# Tuning an antibody against a Pseudoalteromonas DUF7668 protein

A phenylalanine sits at the very end of the target sequence, and both chains of the starting antibody gather around it. The target is a DUF7668 domain-containing protein from Pseudoalteromonas, possibly a single domain of it, and the binder is an antibody Fv. All structures and binding effects here are computed, so read them as predictions rather than measurements.

Target sequence: MVTKDEQKELPIPVEWRQTLHAVVKCLVKNDHYSIGKTPLVSKLPEATSIQINSYIEDYGEELISLPEDAWGSSVYVWQRGYWDVLVDLWTRNEGHSDLVLSVRVYEEQESYRFEVQMVCVF

Starting design: VH: EVQLVQSGAEVKKPGSSVKVSCKASGYTFSGSTISWVRQAPGQGLEWMGVIVPLYDLANYAQKFQGRVTITADESTSTAYMELSSLRSEDTAVYYCARREDDPRKYLPYWGQGTLVTVSS VL: NFMLTQPHSVSESPGKTVTISCTRSSGGSDIRNVQWYQQRPGSAPTTVIYEDSKRPSGVPDRFSGSIDSSSNSASLTISGLKTEDEADYYCQSYDLSKRSLVFGGGTKLTVL

The predicted pose of the binder on its target:
């Protein structure tokens, strides 16, 4: 169940996890073009793709697909009109890394639209 | 050289709100990560939250979730921290701290601090 | 969040060497990516060590930082102590599960 509460970070809804896992898989493969081919996911703008690629390259570790443990720390929060979704990224040598994927999720009729925003370290 | 200049001291009544500003120069504001940290009299440093101005993306300490709002105005290169429902235990010096938005550069620079006094 | 434990106070004579410890509580990842801050009375903190052992420009090389993975701790070492080194010192690391900073409780250094 997806909650609209501006004051709570909550675990990512189970119904979004397949989509987010697929997005991260595109990042692991360095195939940002395929992000927009993922169901419910907007095309990745070129500036965003460059930011993400440069940031991960500068970080210097190899991303891996999200393990189940990633859902234990990853969160979403309502922002009056969309949800901010923070997915903790994992790397081969570190496991749980400093890297966070930010995604905005919009409610559209009876479905959702996912917009990849950035990768950062807080 | 990175410079962070914060707004002046404030005296507030319980139940009110305070908004502290942190103006940045000497770097691209949108290429920053800006944290807010407070220090009650005689106490240690306590992290409140962070903003990434380029994406208007904020993350808050759980203790302050619901009371704190961190925002940024890129046109003025200024970050803001607003704390609501003030109590006497919110009396503290509030600091902003900036680091470059580069995953390999964890070197923060601190603002001068802003004293907020909450008195009944 | 995990805790970073520092001694409450340390003291040493001018010209000597002091080491301030910062130990991460058990039950989590190894300590890493540690910053050290110096704070003189009435002043903002300033960074003296970042990324475990790096010194910002203008910080003298008598300040050094290190990590000991076996004890899950970081250390700030100040050699050739000067009276101007008298300050509070804080370590800081990251809690990855909360995407948040964690500060140690602080150590008051007295130079006698």
């Amino acid at each position: 169940m997806v909650t609209k509460d501006e004051q709570k970070e909550l675990p990512i809804p189970v119904e979004w996890r397949q989509t987010l896992h697929a997005v991260v898989k595109c990042l692991v493969k360095n195939d940002h073009y395929s992000i927009g081919k993922t169901p419910l996911v907007s095309k990745l703008p070129e500036a965003t793709s460059i930011q993400i690629n440069s940031y991960i390259e500068d970080y210097g570790e190899e991303l891996i697909s999200l393990p189940e443990d990633a859902w234990g720390s990853s969160v979403y929060v309502w922002q009056r009109g969309y949800w901010d979704v923070l997915v903790d990224l994992w790397t081969r040598n570190e496991g749980h890394s400093d890297l966070v994927l930010s995604v905005r999720v919009y409610e559209e009729q009876e479905s959702y639209r996912f917009e990849v925003q950035m990768v950062c370290v807080f | 050289e990175v410079q962070l200049v914060q707004s002046g001291a404030e005296v507030k009544k319980p139940g009110s709100s305070v908004k502290v500003s942190c103006k940045a120069s000497g770097y691209t504001f949108s290429g920053s990560t800006i944290s807010w940290v407070r220090q009650a009299p005689g106490q240690g440093l306590e992290w409140m939250g962070v903003i990434v101005p380029l994406y208007d993306l904020a993350n808050y300490a759980q203790k302050f979730q619901g009371r704190v709002t961190i925002t940024a105005d890129e046109s003025t290169s200024t970050a803001y921290m607003e704390l609501s429902s003030l109590r006497s235990e919110d009396t503290a010096v509030y600091y902003c701290a900036r680091r470059e938005d580069d995953p390999r550069k964890y070197l923060p620079y601190w603002g001068q601090g802003t004293l907020v006094t909450v008195s009944s | 969040n995990f805790m970073l434990t520092q001694p409450h106070s340390v003291s040493e004579s001018p010209g000597k060497t002091v080491t301030i410890s910062c130990t991460r509580s058990s039950g989590g990842s190894d300590i890493r990516n540690v910053q050290w801050y110096q704070q003189r009375p009435g002043s903002a903190p300033t960074t003296v060590i970042y990324e475990d052992s790096k010194r910002p420009s203008g910080v003298p090389d008598r300040f050094s930082g290190s990590i000991d993975s076996s004890s899950n701790s970081a250390s700030l070492t100040i050699s050739g102590l000067k009276t101007e080194d008298e300050a509070d010192y804080y370590c800081q690391s990251y809690d990855l599960s909360k995407r948040s900073l964690v500060f140690g409780g602080g150590t008051k250094l007295t130079v006698l």

HC and LC mark the binder's heavy and light chains, each numbered sequentially rather than by an antibody scheme.

That phenylalanine, target Phe122, forms a hydrophobic patch with Leu86 and Met118, which the binder covers with CDR-H2. CDR-H3 lies along target Tyr55, Asp58 and Tyr59, while LC arginines meet the target's acidic Asp88, Glu94 and Asp98. Each step makes one mutation in the best design so far.

Step 1. What is the effect on binding of isoleucine in place of HC Asp101? Result: strongly negative, by prediction. This CDR-H3 aspartate hydrogen-bonds to target Tyr55. Isoleucine's side chain cannot do so, and the model finds no reliable way to dock the variant. A branched, nonpolar residue seems a poor match here.

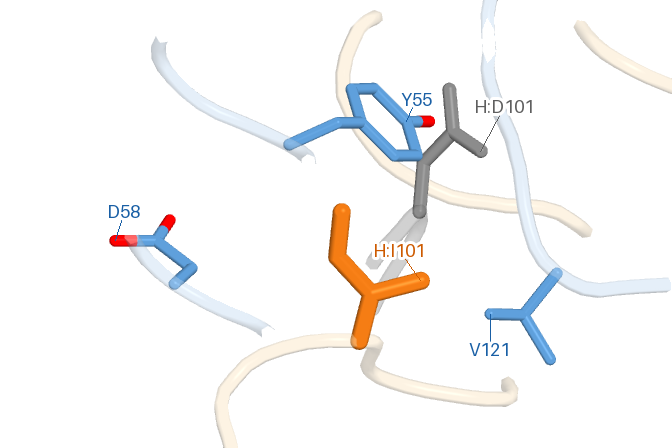
Isoleucine (orange) in place of HC Asp101 (gray), with target Tyr55, Asp58 and Val121 in blue. These views use one predicted model apiece and draw its polar contacts as dashes; some don't hold up in repeat predictions, and the text doesn't count them.

Step 2. What does glycine in place of HC Asp101 do to affinity? Result: it lowers predicted affinity. The bond to target Tyr55 goes, and glycine only grazes target Tyr59 and Val121. The binder also shifts, costing CDR-H2 contacts with target Arg104, Gln117 and Met118. The side chain at HC 101 may therefore help position more than its own loop.

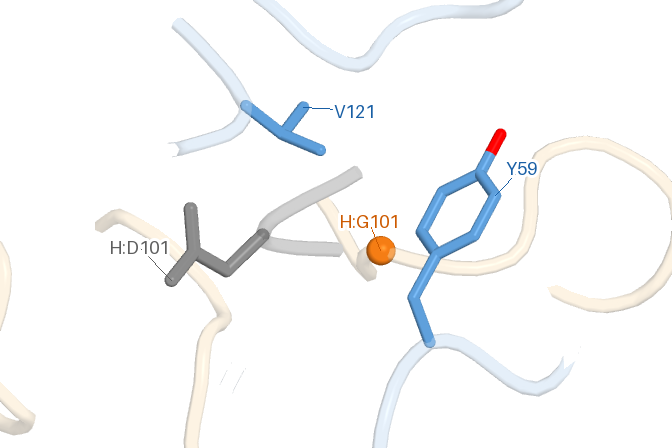
Glycine in place of HC Asp101, with target Tyr59 and Val121.

Step 3. Would tyrosine in place of HC Leu57 disrupt binding? Result: yes, modelled binding is badly disrupted. The CDR-H2 leucine rests against target Leu86 and Phe122, whereas the tyrosine variant has no dependable placement. A large ring tipped with a hydroxyl is probably hard to fit into this hydrophobic spot.

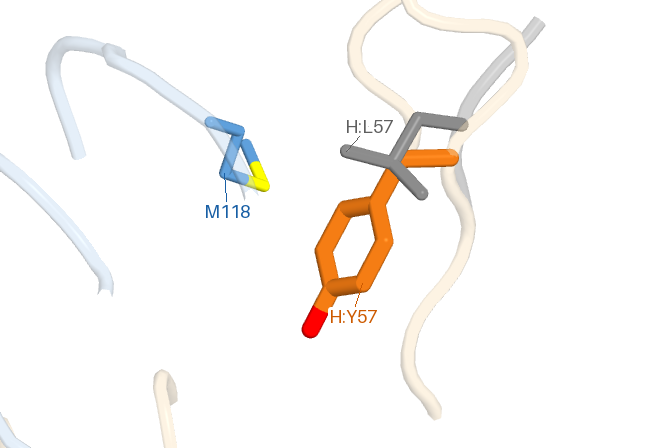
Tyrosine in place of HC Leu57, with target Met118.

Step 4. Say we put lysine in place of HC Val52: gain, loss or no real change? Result: a large predicted loss. This valine, also in CDR-H2, touches target Met118 and Phe122. With lysine, no convincing complex forms in the model, plausibly because burying a long, charged side chain against nonpolar ones is costly.

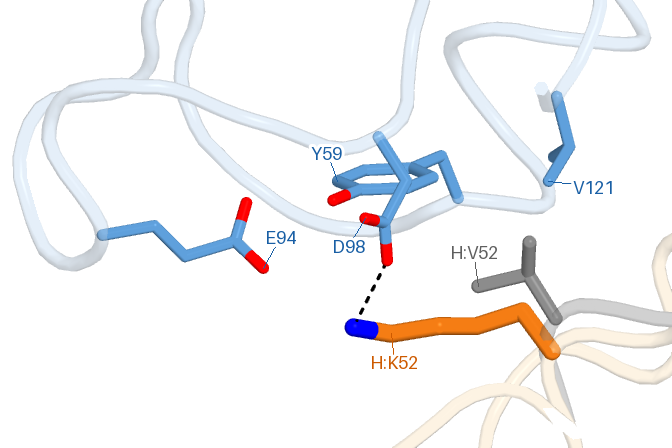
Lysine in place of HC Val52, with target Tyr59, Glu94, Asp98 and Val121.

Step 5. Does the variant with phenylalanine in place of HC Leu57 bind more tightly than the best design so far? Result: no, it is predicted to bind less tightly. Phenylalanine still reaches target Phe122 but trades Leu86 for Met118, and the binder sits differently. Hydrophobicity alone is apparently not enough, and shape seems to matter too.

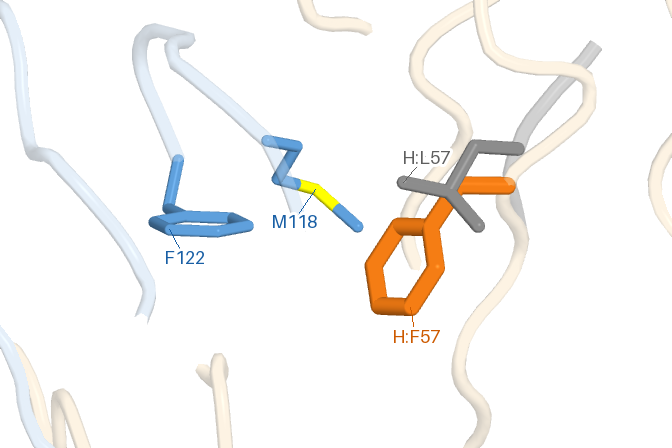
Phenylalanine in place of HC Leu57, with target Met118 and Phe122.

Step 6. What is the effect of tryptophan in place of HC Arg99? Result: strongly negative for computed binding. The CDR-H3 arginine hydrogen-bonds to the backbone of target Val121. A rigid, bulky indole probably cannot reproduce that flexible reach, and the variant's position on the target is left uncertain.

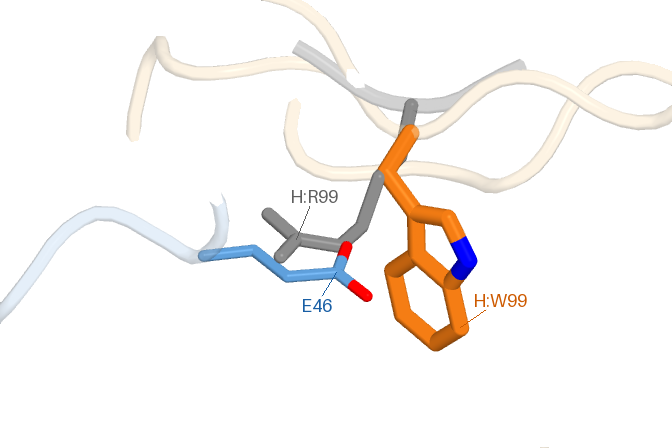
Tryptophan in place of HC Arg99, with target Glu46.

Step 7. What does threonine in place of HC Leu57 do to affinity? Result: it sharply lowers predicted affinity. Leucine's fit against target Leu86 and Phe122 gives way to a complex too uncertain to interpret. Threonine is shorter and partly polar, so it likely covers the patch poorly. The starting design remains the best so far.

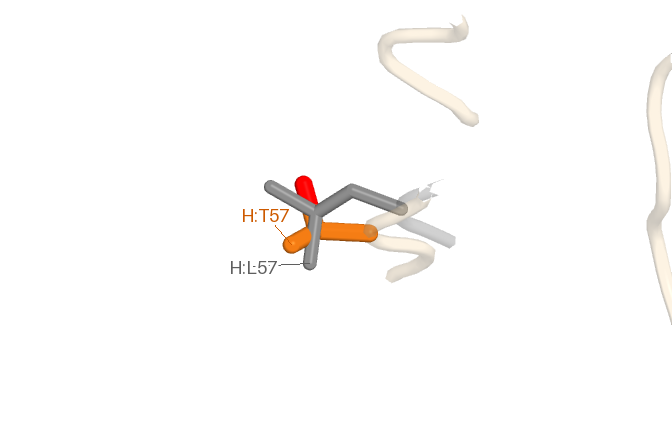
Threonine in place of HC Leu57, with no target residue near enough to draw.

Step 8. Would threonine in place of HC Ala58 disrupt binding? Result: no, it enhances predicted binding. The CDR-H2 alanine has no consistent contact with the target, and threonine merely brushes target Gln79. So light a touch does not explain the gain, though threonine might steady the neighbouring HC Leu57 and Asn59. The mutation is carried forward.

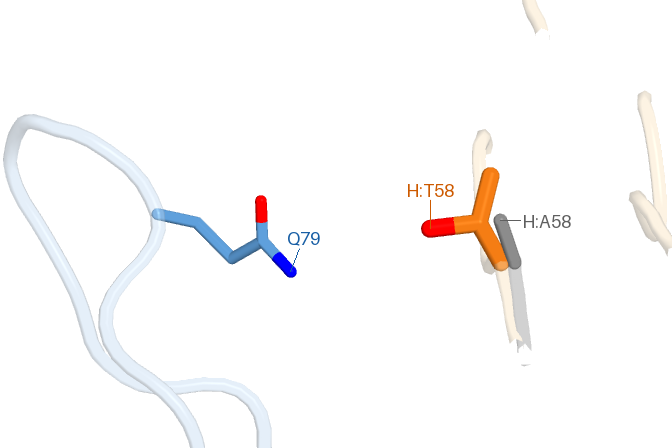
Threonine in place of HC Ala58, with target Gln79.

Step 9. Say we put serine in place of LC Arg99: gain, loss or no real change? Result: a loss in modelled binding. This CDR-L3 arginine forms a salt bridge with target Asp88, hydrogen-bonds to the backbone of Ser73, and lies against Val100 and Phe122. Serine instead bonds to target Asn53, with the binder in a different orientation. It seems to lack the length and charge to hold the original arrangement.

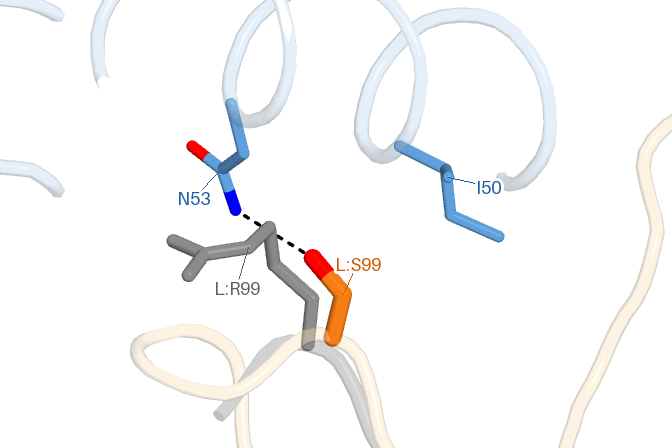
Serine in place of LC Arg99, with target Ile50 and Asn53.

Step 10. Does phenylalanine in place of HC Arg104 make the antibody bind more tightly? Result: no, far less tightly, by prediction. This CDR-H3 arginine forms a salt bridge with target Asp58 in the starting design, but only skims it in the best design so far. With phenylalanine, the binder cannot be placed reliably. That faint contact hardly accounts for the drop, although an exposed aromatic ring might unsettle the loop.

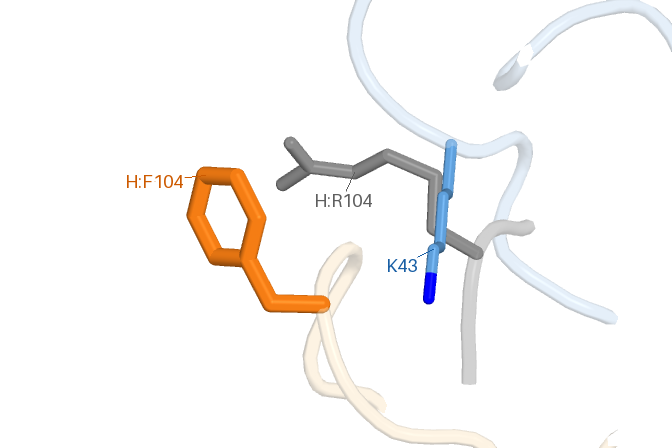
Phenylalanine in place of HC Arg104, with target Lys43.

Step 11. What is the effect of lysine in place of LC Leu96? Result: positive for predicted binding. The CDR-L3 leucine leans on target His96 and Asp98. Lysine stays against His96 and adds a hydrogen bond to its backbone. Its charge may also suit this acidic area, though it makes no salt bridge. Elsewhere, HC Tyr55 gains a hydrogen bond to target Thr48, and LC Tyr94 settles against target Asp98 and Val121. The lysine is kept alongside HC Thr58.

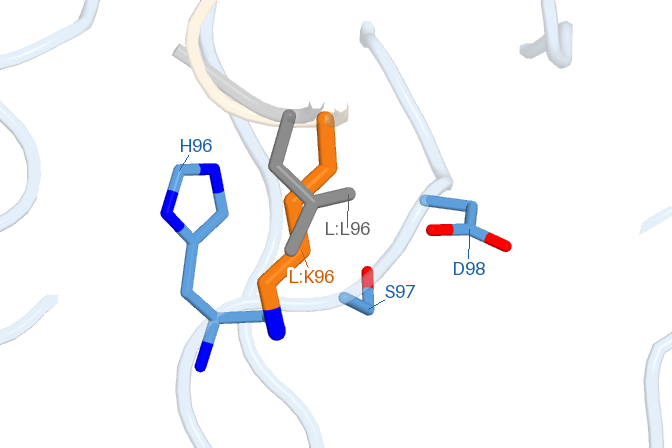
Lysine in place of LC Leu96, with target His96, Ser97 and Asp98.

Step 12. What does valine in place of LC Tyr94 do to affinity? Result: it lowers computed affinity. The CDR-L3 tyrosine spans target Asp98, Val121 and Phe122, and hydrogen-bonds to the Phe122 backbone. Valine, presumably too short, makes no lasting contact, and HC Tyr55 loses its bond to target Thr48. A new salt bridge from HC Arg104 to target Glu94 does not make up the difference, nor does separating the like charges of HC Asp102 and target Asp58.

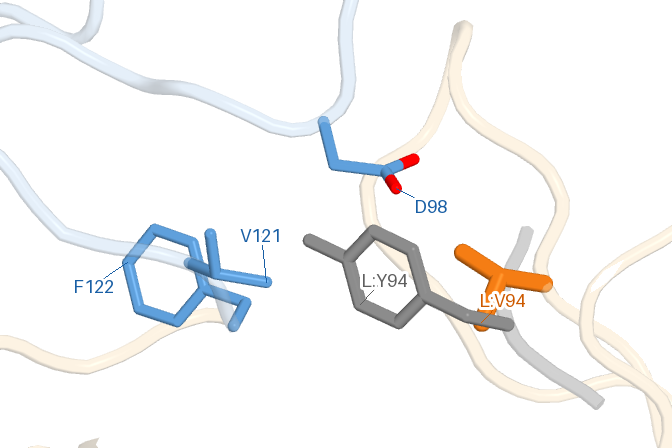
Valine in place of LC Tyr94, with target Asp98, Val121 and Phe122.

Step 13. Would isoleucine in place of LC Arg99 disrupt binding? Result: yes, predicted binding is severely disrupted. Isoleucine offers nonpolar surface, but cannot replace arginine's links to target Asp88 and the Ser73 backbone, and no trustworthy complex emerges. Together with serine, this suggests that the position needs both reach and positive charge.

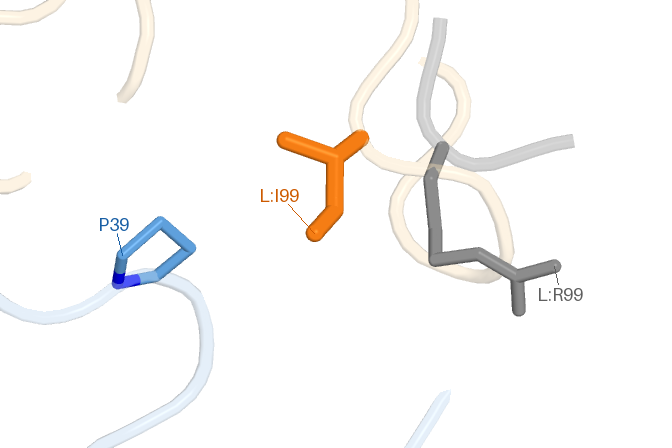
Isoleucine in place of LC Arg99, with target Pro39.

Step 14. Say we put isoleucine in place of HC Leu57: gain, loss or no real change? Result: no real change in expected binding. Leucine by now contacts target Leu86, Ser102, Met118 and Phe122, of which isoleucine retains Met118 and Phe122. HC Tyr55 also lets go of target Thr48 and Gln117, and LC Tyr94 of target Val121. Despite these losses, an aliphatic side chain of the same size appears to be enough. With nothing gained, leucine stays.

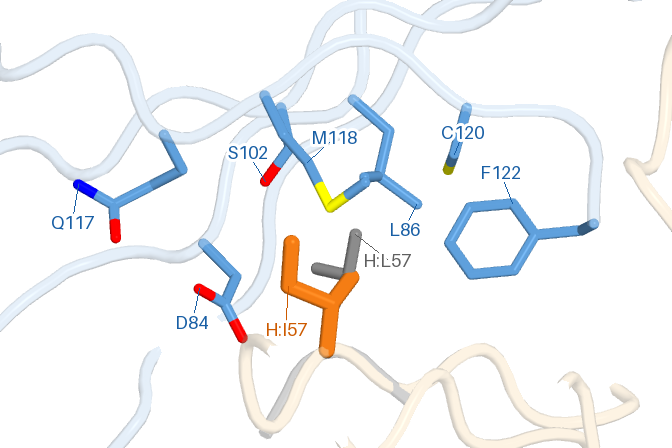
Isoleucine in place of HC Leu57, with target residues including Leu86, Ser102, Met118 and Phe122.

Step 15. Does the variant with glutamate in place of HC Asp101 bind more tightly than the best design so far? Result: yes, it is predicted to bind more tightly. Where aspartate hydrogen-bonds to target Tyr55, glutamate rests against it, and the backbone of HC Asp102 supplies a hydrogen bond instead. HC Asp102 also no longer crowds the like-charged target Asp58, while HC Lys105 gains a salt bridge to target Asp98 and contact with Val121. In exchange, HC Tyr55 loses target Thr48 and HC Tyr106 loses target Val121. The extra methylene may let CDR-H3 sit more comfortably while keeping the charge that isoleucine and glycine lack. Glutamate is kept.

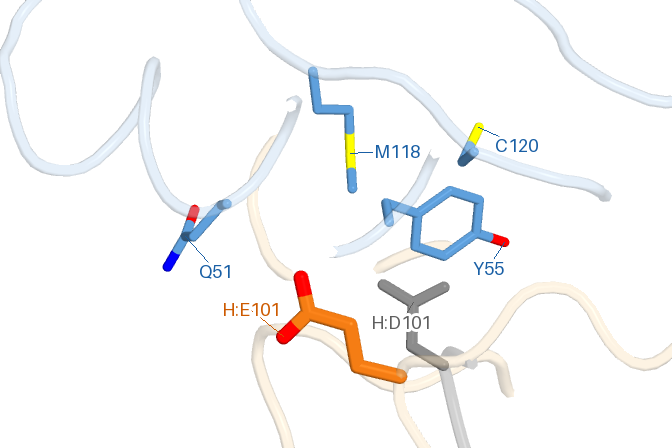
Glutamate in place of HC Asp101, with target Gln51, Tyr55, Met118 and Cys120.

The best design overall carries HC Thr58, HC Glu101 and LC Lys96. Its predicted binding is far better than that of the starting design, and its interface is modelled with confidence.

Final design: VH: EVQLVQSGAEVKKPGSSVKVSCKASGYTFSGSTISWVRQAPGQGLEWMGVIVPLYDLTNYAQKFQGRVTITADESTSTAYMELSSLRSEDTAVYYCARREEDPRKYLPYWGQGTLVTVSS VL: NFMLTQPHSVSESPGKTVTISCTRSSGGSDIRNVQWYQQRPGSAPTTVIYEDSKRPSGVPDRFSGSIDSSSNSASLTISGLKTEDEADYYCQSYDKSKRSLVFGGGTKLTVL

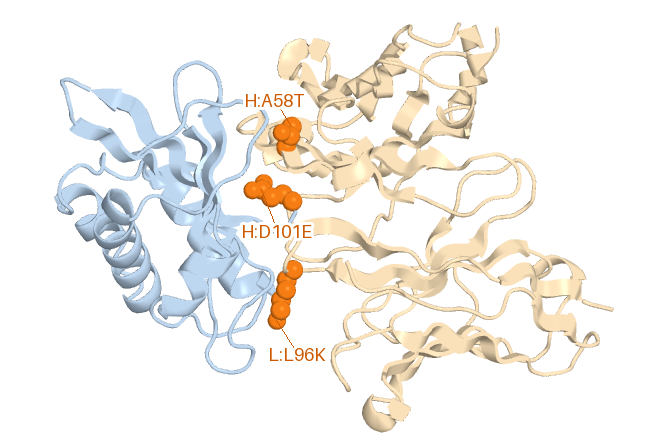
The whole final complex, with the target in pale blue, the binder in pale orange and the side chains that differ from the start as orange spheres.

So what does this target want from a binder? Around target Met118 and Phe122, the predictions favor modestly sized aliphatic side chains: valine at HC 52, and leucine or isoleucine at HC 57. Next door, they prefer threonine to alanine at HC 58, for reasons the contacts leave open. On the light chain, they favor tyrosine at LC 94 to reach the target's last residues, arginine at LC 99 to pair with target Asp88, and lysine at LC 96 beside target His96. In CDR-H3, they favor arginine at HC 99 for the target's terminal backbone, arginine over phenylalanine at HC 104, and an acid at HC 101, preferably glutamate, against target Tyr55.

The same predictions argue against lysine at HC 52, aromatic or small polar residues at HC 57, shortening LC Tyr94 or LC Arg99, and removing the acid at HC 101. Hydrophobic replacements for the arginines are also best avoided, since each one tried brings a large predicted loss.